# Mutations in a minibinder against an Lrp/AsnC family regulator

The surface covered by this binder was built around the target's strand from Arg161 to Ile167, with two arginines at one end and a loop carrying Val168 and Thr169 at the other. Beside it lay a patch formed by Pro91, His92 and Val93, and a helical face running from Val143 to Leu154. The target was an Lrp/AsnC family transcriptional regulator from Alphaproteobacteria.

Target sequence: MARRIARRGRIDKRPARGNMRPMIPPRSLRLDDRDIAILAVLSREGRITKTDLAARVNLSPTPCWDRMRRLEQAGLIRGYRAQIDLGLLGPHVQVFVTVELDQHRSESFQRFEAVIARMDAVTGCWAIGGGFDYLMSVIAPDVAAFQGVMDALLDSGAGVRRYFSYIVTKPVKDQPALGAMLEHHRLEG

Starting minibinder, 65 residues: PQRVKRAVLIKNQGGIRFALVEFETGQMIFLAADGAVAVATYDPDRPRAVISEDDKRELVALLRQ

Structure prediction before any mutation:
């Protein structure tokens, strides 16, 4: 039974209680309509100015900046990154690879994940259910370079038993703005 | 060399032309227009799929059209 000692700010002159509890919904994570609107804009336009963002969400700049800072401190905004058009940089392939490990122990998963962390050509890797252990994304300048990444993975001792590769022929949709998820959380907030 | 069952010729958005080659064994490779090969289905319990030089030359020629 969660208790409300309350993360929302009961004052802390009480004796420390071993806590147990667990127990009251955290109101500090509740997002209002303007927090959601800020997140929606930033998910598409990370370099928008404070003034333009505030206008877009009907706030003056200082309250808008204060909300942005709270969202960053809470960890909902994890950072800002440029989106780079690889087609303008030059030839490339993107390949999704399903991976099956030869053993299914914590040590095997940790070993594979440590190897993946060191491979810059692997641009994403997810543990998945449903018959394979991982799905990963590899970007390479050509087919030979892609095979070189996979050969290095096989030679690394990461424990890969099988893999299946799927070269992306066309990116139909690959950078969602999360609008539907943000709207879902707004409604009952 | 394994016998090719079918191939699909693709030009991706990154400007790379390649064939997805399926062999009669069910194994698959990617074959690029420059002749480079990558494994699409990796399974150590089976021999690595090898495309014959005649089939490779034919597919590379088609990819360069």
């Amino acid at each position: 039974m969660a208790r409300r000692i309350a993360r929302r700010g009961r004052i802390d002159k009480r004796p420390a209680r071993g806590n147990m509890r667990p127990m009251i919904p955290p109101r500090s994570l509740r997002l209002d309509d303007r927090d959601i609107a800020i997140l929606a804009v930033l998910s598409r336009e990370g370099r928008i100015t404070k003034t333009d963002l505030a206008a877009r969400v009907n706030l003056s700049p200082t309250p808008c900046w204060d909300r942005m800072r709270r969202l960053e401190q809470a960890g909902l905004i994890r950072g800002y990154r440029a989106q780079i058009d690889l087609g303008l940089l030059g030839p490339h392939v993107q390949v999704f690879v399903t991976v099956e490990l030869d053993q299914h122990r914590s040590e095997s998963f940790q070993r594979f994940e440590a190897v993946i962390a060191r491979m810059d050509a692997v641009t994403g890797c997810w543990a998945i259910g449903g018959g394979f252990d991982y799905l990963m994304s590899v970007i390479a300048p050509d087919v030979a370079a892609f095979q070189g990444v996979m050969d290095a993975l096989l030679d690394s001792g990461a424990g890969v038993r099988r893999y299946f590769s799927y070269i992306v022929t066309k990116p139909v949709k690959d950078q969602p703005a999360l609008g539907a998820m943000l709207e879902h959380h707004r409604l009952e907030g | 060399p394994q016998r090719v069952k079918r191939a699909v010729l693709i030009k991706n958005q990154g400007g790379i032309r390649f064939a997805l080659v399926e062999f009669e064994t069910g194994q698959m490779i990617f074959l690029a227009a420059d002749g480079a090969v990558a494994v699409a289905t990796y399974d150590p319990d089976r021999p690595r799929a090898v495309i014959s030089e005649d089939d490779k030359r034919e597919l590379v020629a088609l990819l360069r059209q």

All structures and binding effects here were computed, and however reasonable they seem, none was measured. Each mutant was made from, and compared with, the best design so far, called the incumbent.

## Isoleucine 10 to asparagine, asparagine 12 to glutamine, phenylalanine 18 to tyrosine and phenylalanine 30 to methionine

This mutant ranked lower than the starting design. Binder positions 10 and 12 nearly lost touch with the target's Thr169, and the hydrogen bonds from positions 12 and 14 to the target's His92 disappeared. The new Tyr18 and Met30 still met the target's Ile167. Loosening around the binder's first strand may explain the result, though no single mutation could be blamed.

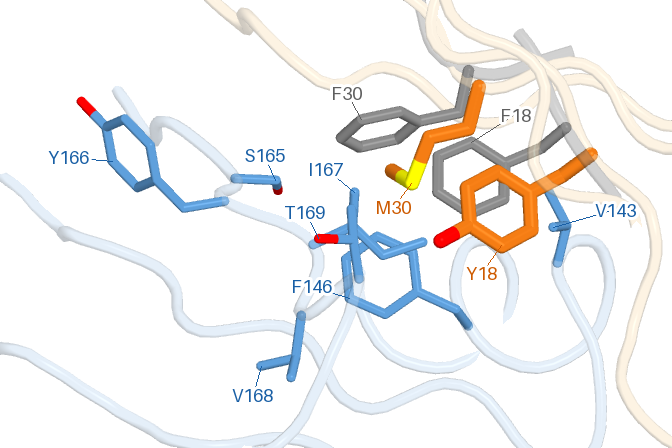
Phenylalanine 30 to methionine and phenylalanine 18 to tyrosine near the target's Phe146 and Ile167, with old side chains gray, new ones orange and target residues blue. Here and below, any dashes link polar atoms that lie close in one sampled model; the discussion ignores those that don't recur across predictions.

## Glutamine 13 to phenylalanine

Phenylalanine here was predicted to be harmless, with no real gain, and was not kept. Like glutamine, it touched the target's Pro171 and formed a backbone hydrogen bond with Thr169. It also reached His92 and Val168, but that extra contact apparently added little.

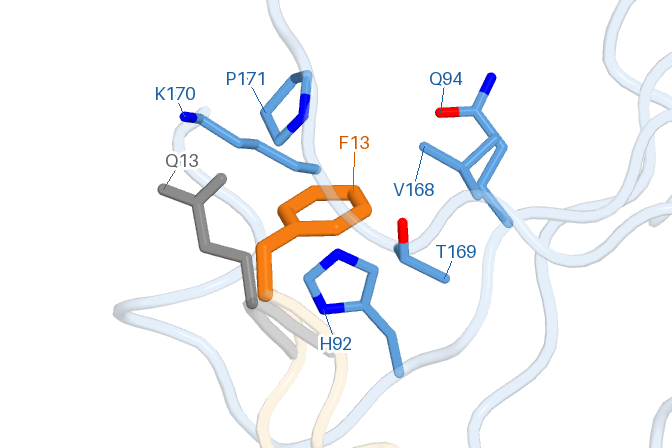
Glutamine 13 to phenylalanine, beside the target's His92, Val168 and Pro171.

## Alanine 40 to tryptophan

Computed binding went down with tryptophan. The backbone hydrogen bond to the target's Ser165 survived, and the new residue lay against Tyr166, so the contacts did not explain the loss.

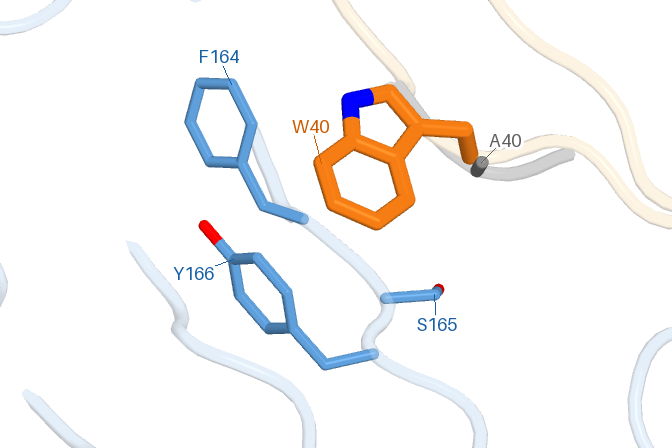
Alanine 40 to tryptophan, near the target's Ser165 and Tyr166.

## Glutamine 13 to alanine

Alanine was expected to enhance affinity, and this mutant became the incumbent. The loop residue gave up the target's Pro171 but kept its backbone bond to Thr169, while the binder's Ile16 gained contact with the target's His92. That gain had also appeared with phenylalanine, so it could not alone account for the improvement. The position seemed to work mainly through its backbone.

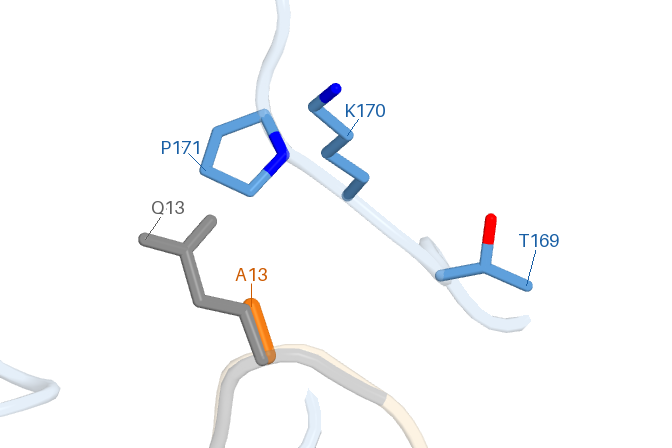
Glutamine 13 to alanine, beside the target's Thr169 and Pro171.

## Isoleucine 16 to glutamine

This mutation was predicted to be harmful. Ile16, on the binder's second strand, had nestled against the target's Pro91, His92 and Val93. Glutamine kept only Val93 of these and reached Asp142. A flexible amide probably covered this largely nonpolar patch less well than a branched hydrocarbon.

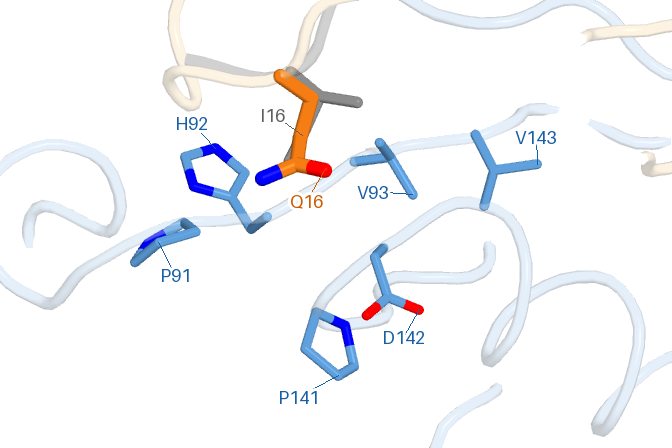
Isoleucine 16 to glutamine, among the target's Pro91, His92, Val93 and Asp142.

## Threonine 41 to valine

The valine mutant ranked lower. Either residue, on the binder's fifth strand, touched the target's Phe164, but the neighboring binder residue Tyr42 lost contact with the target's Arg162. Replacing a hydroxyl with a methyl may have shifted how the strand sat.

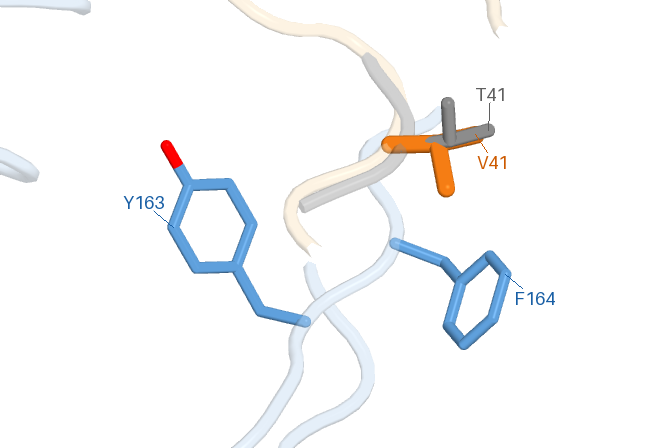
Threonine 41 to valine, next to the target's Tyr163 and Phe164.

## Alanine 32 to leucine

With leucine, computed binding went down sharply. Ala32, on the binder's third strand, had rested against the target's Val143, and the mutant could not be placed reliably on the target. The likely reading was that this spot had room for little more than a methyl group.

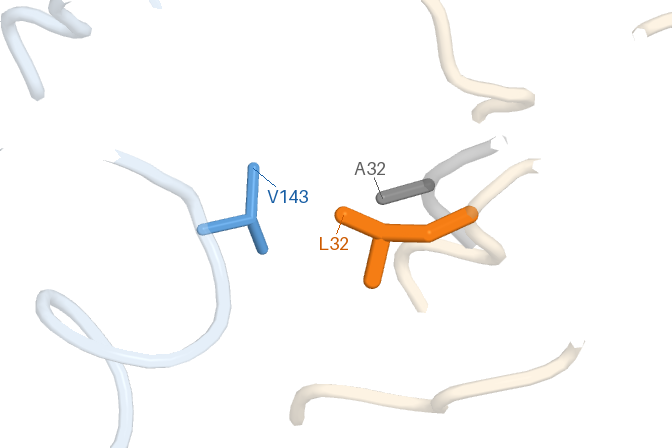
Alanine 32 to leucine, with the target's Val143.

## Aspartate 43 to lysine

Reversing this charge was expected to reduce affinity. Aspartate had formed a salt bridge with the target's Arg162, whereas lysine put a positive charge beside it. The binder's Asp45 also lost its bridges to the target's Arg161 and Arg162. A new bridge from the binder's Arg48 to the target's Asp151 evidently did not compensate.

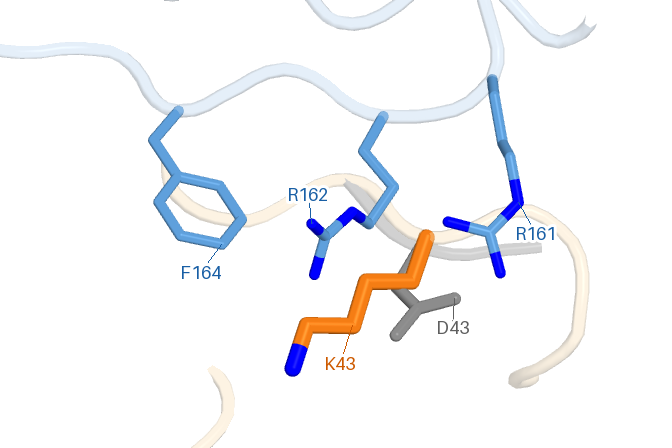
Aspartate 43 to lysine, near the target's Arg161, Arg162 and Phe164.

## Glycine 14 to glutamine, isoleucine 16 to threonine, alanine 32 to serine and tyrosine 42 to phenylalanine

Together these mutations ranked far lower. Position 14 lost its backbone bond to the target's His92, and the smaller Thr16 reached only the target's Val93. Ser32 brought a hydroxyl to the target's nonpolar Val143, while Phe42 preserved tyrosine's contacts. The first three changes thus looked more suspect, although none was tested separately.

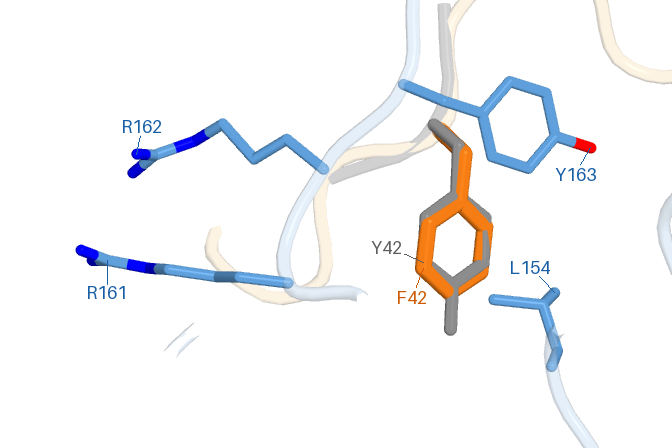
Tyrosine 42 to phenylalanine, among the target's Leu154, Arg161, Arg162 and Tyr163.

## Proline 44 to alanine

Alanine was predicted to be helpful and joined Ala13 in the incumbent. Proline had only leaned on the target's Arg161, while alanine added a backbone hydrogen bond to it. Proline lacks an amide hydrogen and restricts the backbone, so its removal plausibly extended the strand pairing. Salt bridges shifted too: the binder's Asp43 and Asp45 lost theirs to Arg162, Asp43 gained one to Arg161, and the binder's Arg48 paired with the target's Asp151.

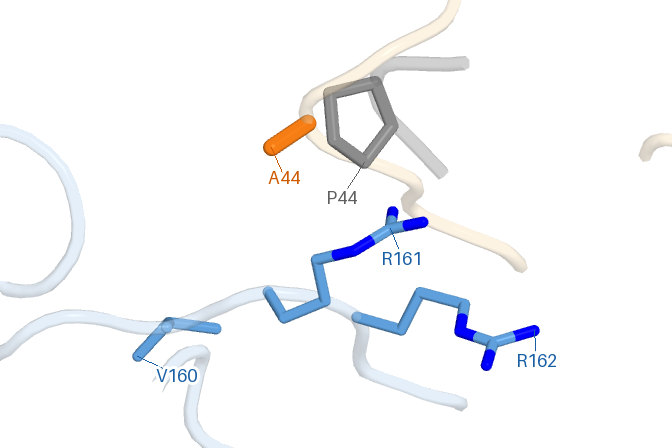
Proline 44 to alanine, beside the target's Val160, Arg161 and Arg162.

## Aspartate 45 to asparagine

Computed binding stayed about level with asparagine, and the incumbent was retained. The salt bridge to the target's Arg161 vanished, but the binder's Asp43 regained one with Arg162, perhaps offsetting the loss.

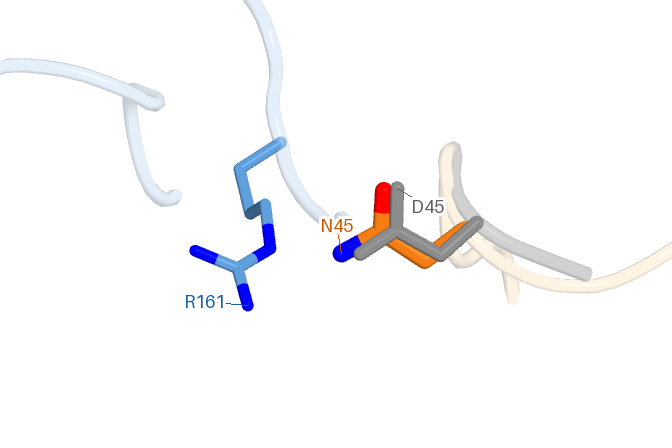
Aspartate 45 to asparagine, near the target's Arg161.

## Isoleucine 16 to tyrosine

Tyrosine was expected to reduce affinity. It kept contact with the target's Val93 but left His92 for Asp142 and Val143, hydrogen bonding to the latter's backbone. The binder's Asn12 and Gly14 both lost their bonds to His92, suggesting that the large ring displaced the nearby loop.

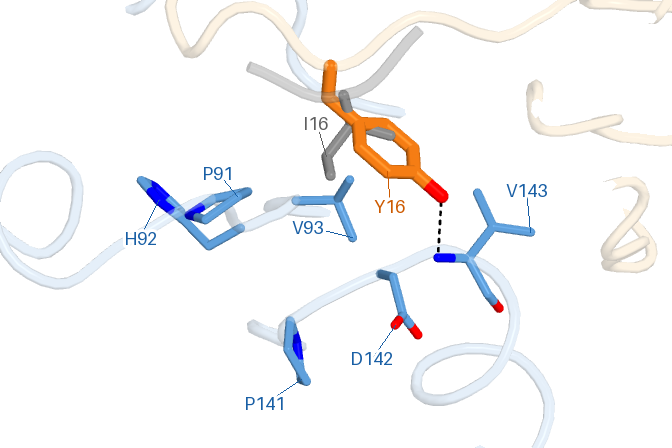
Isoleucine 16 to tyrosine, among the target's His92, Val93, Asp142 and Val143.

## Glycine 14 to alanine, isoleucine 16 to tryptophan, alanine 36 to methionine and valine 39 to proline

This combination was predicted to be very harmful. The original residues had engaged the target's His92, Val93, Ala144, Gln147 and Tyr163, but the mutant gave no trustworthy model of the complex. Added bulk or a proline within the fourth strand could have been responsible, and their effects could not be separated.

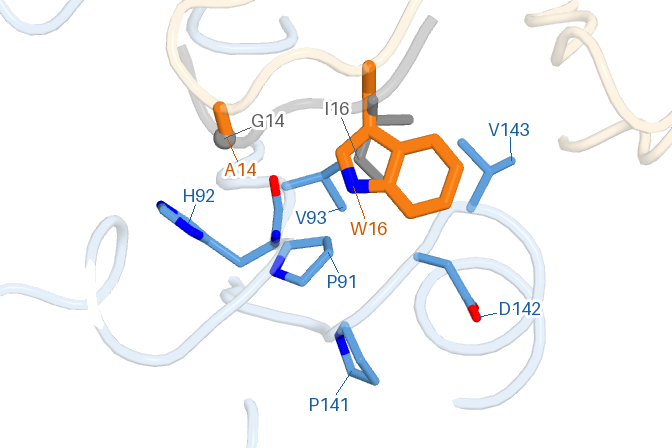
Isoleucine 16 to tryptophan and glycine 14 to alanine, with the target's Pro91, His92 and Val93.

## Valine 37 to tryptophan

The tryptophan mutant ranked lower. Both old and new residues merely grazed the target's Val143 and Gln147. Elsewhere the binder's Asp43 lost its bridge to the target's Arg161, but the local contacts offered no explanation.

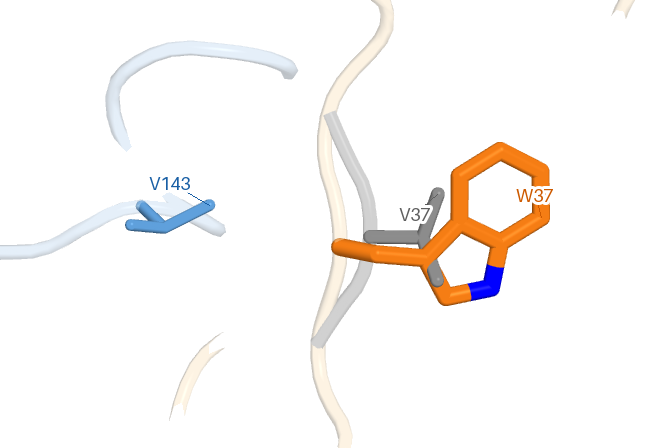
Valine 37 to tryptophan, near the target's Val143.

## Alanine 32 to arginine

Arginine was expected to reduce affinity greatly. It still touched the target's Val143 and even formed a salt bridge with Asp142. However, the binder's Ala36 and Ala38 lost contact with the target's Ala144 and Phe146, respectively. As with leucine, bulk here probably kept the sheet from settling against the helix.

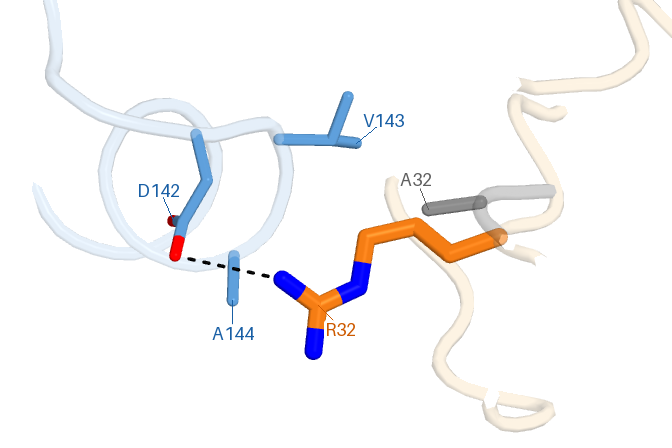
Alanine 32 to arginine, beside the target's Asp142, Val143 and Ala144.

## Threonine 41 to valine, with alanine at 44

On this incumbent, valine again made computed binding go down. Contact with the target's Phe164 persisted, and this time no other contact was lost. The earlier change at the binder's Tyr42 was therefore an incomplete explanation, and the preference for threonine remained unexplained.

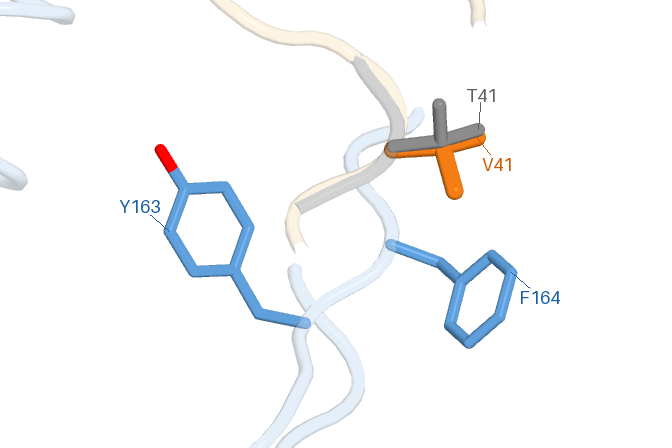
Threonine 41 to valine, alongside the target's Tyr163 and Phe164.

## Isoleucine 10 to arginine, asparagine 12 to serine, alanine 33 to serine and valine 39 to glutamine

This mutant ranked higher and became the incumbent. Arg10 added a hydrogen bond to the target's Thr169, which isoleucine had only touched. Ser12 kept the bond to the target's His92 and shifted its packing from Thr169 to Val93. Position 33 still made no lasting contact, and Gln39 kept the backbone bond to the target's Gln147 without valine's packing. The binder's Ala13 also switched its backbone bond from Thr169 to Val168. A better fit around the first strand was plausible, but the credit belonged to the whole set.

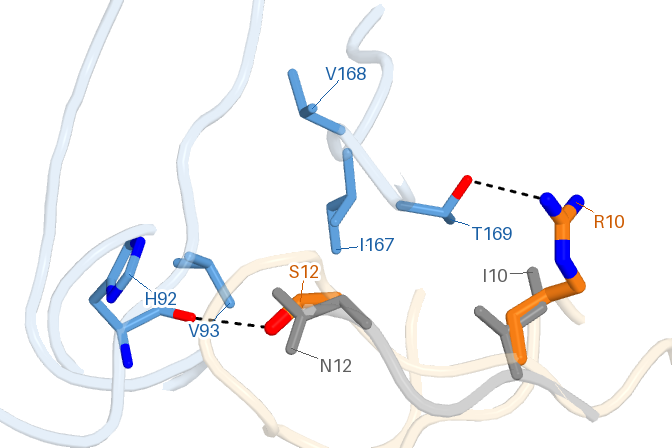
Asparagine 12 to serine and isoleucine 10 to arginine, near the target's His92, Val93 and Thr169.

## The final design and what the target wants

That last mutant was the best overall, ranking far higher than the start with a confidently predicted interface. It carried Arg10, Ser12, Ala13, Ser33, Gln39 and Ala44.

Final sequence: PQRVKRAVLRKSAGGIRFALVEFETGQMIFLASDGAVAQATYDADRPRAVISEDDKRELVALLRQ

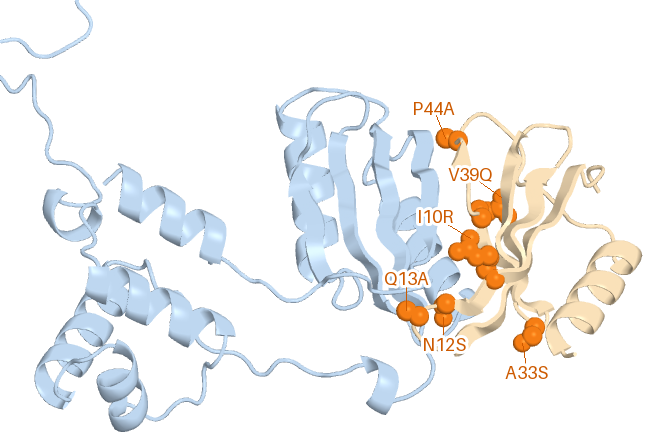
The final complex, with the target pale blue, the binder pale orange and side chains that differ from the start as orange spheres.

The predictions favored backbone pairing at both ends of the site. Binder residues 40, 42 and 44 bonded to the target's Ser165, Tyr163 and Arg161, while small residues at 13 and 14 bonded to Val168 and His92. Between them, the favored binder kept a branched nonpolar Ile16, aromatic residues at 18 and 30 over the target's Ile167, and alanines at 32, 36 and 38 against the helix. It also had threonine at 41, a ring at 42, and hydrogen bonding side chains at 10 and 12. Facing the target's arginines, aspartate was preferred to lysine at 43, while the charge at 45 seemed dispensable.

The predictions argued most strongly against bulk at 32. They also disfavored glutamine or tyrosine at 16, tryptophan at 37 or 40, valine at 41 and proline at 44, along with changes that cost the hydrogen bonds to the target's His92.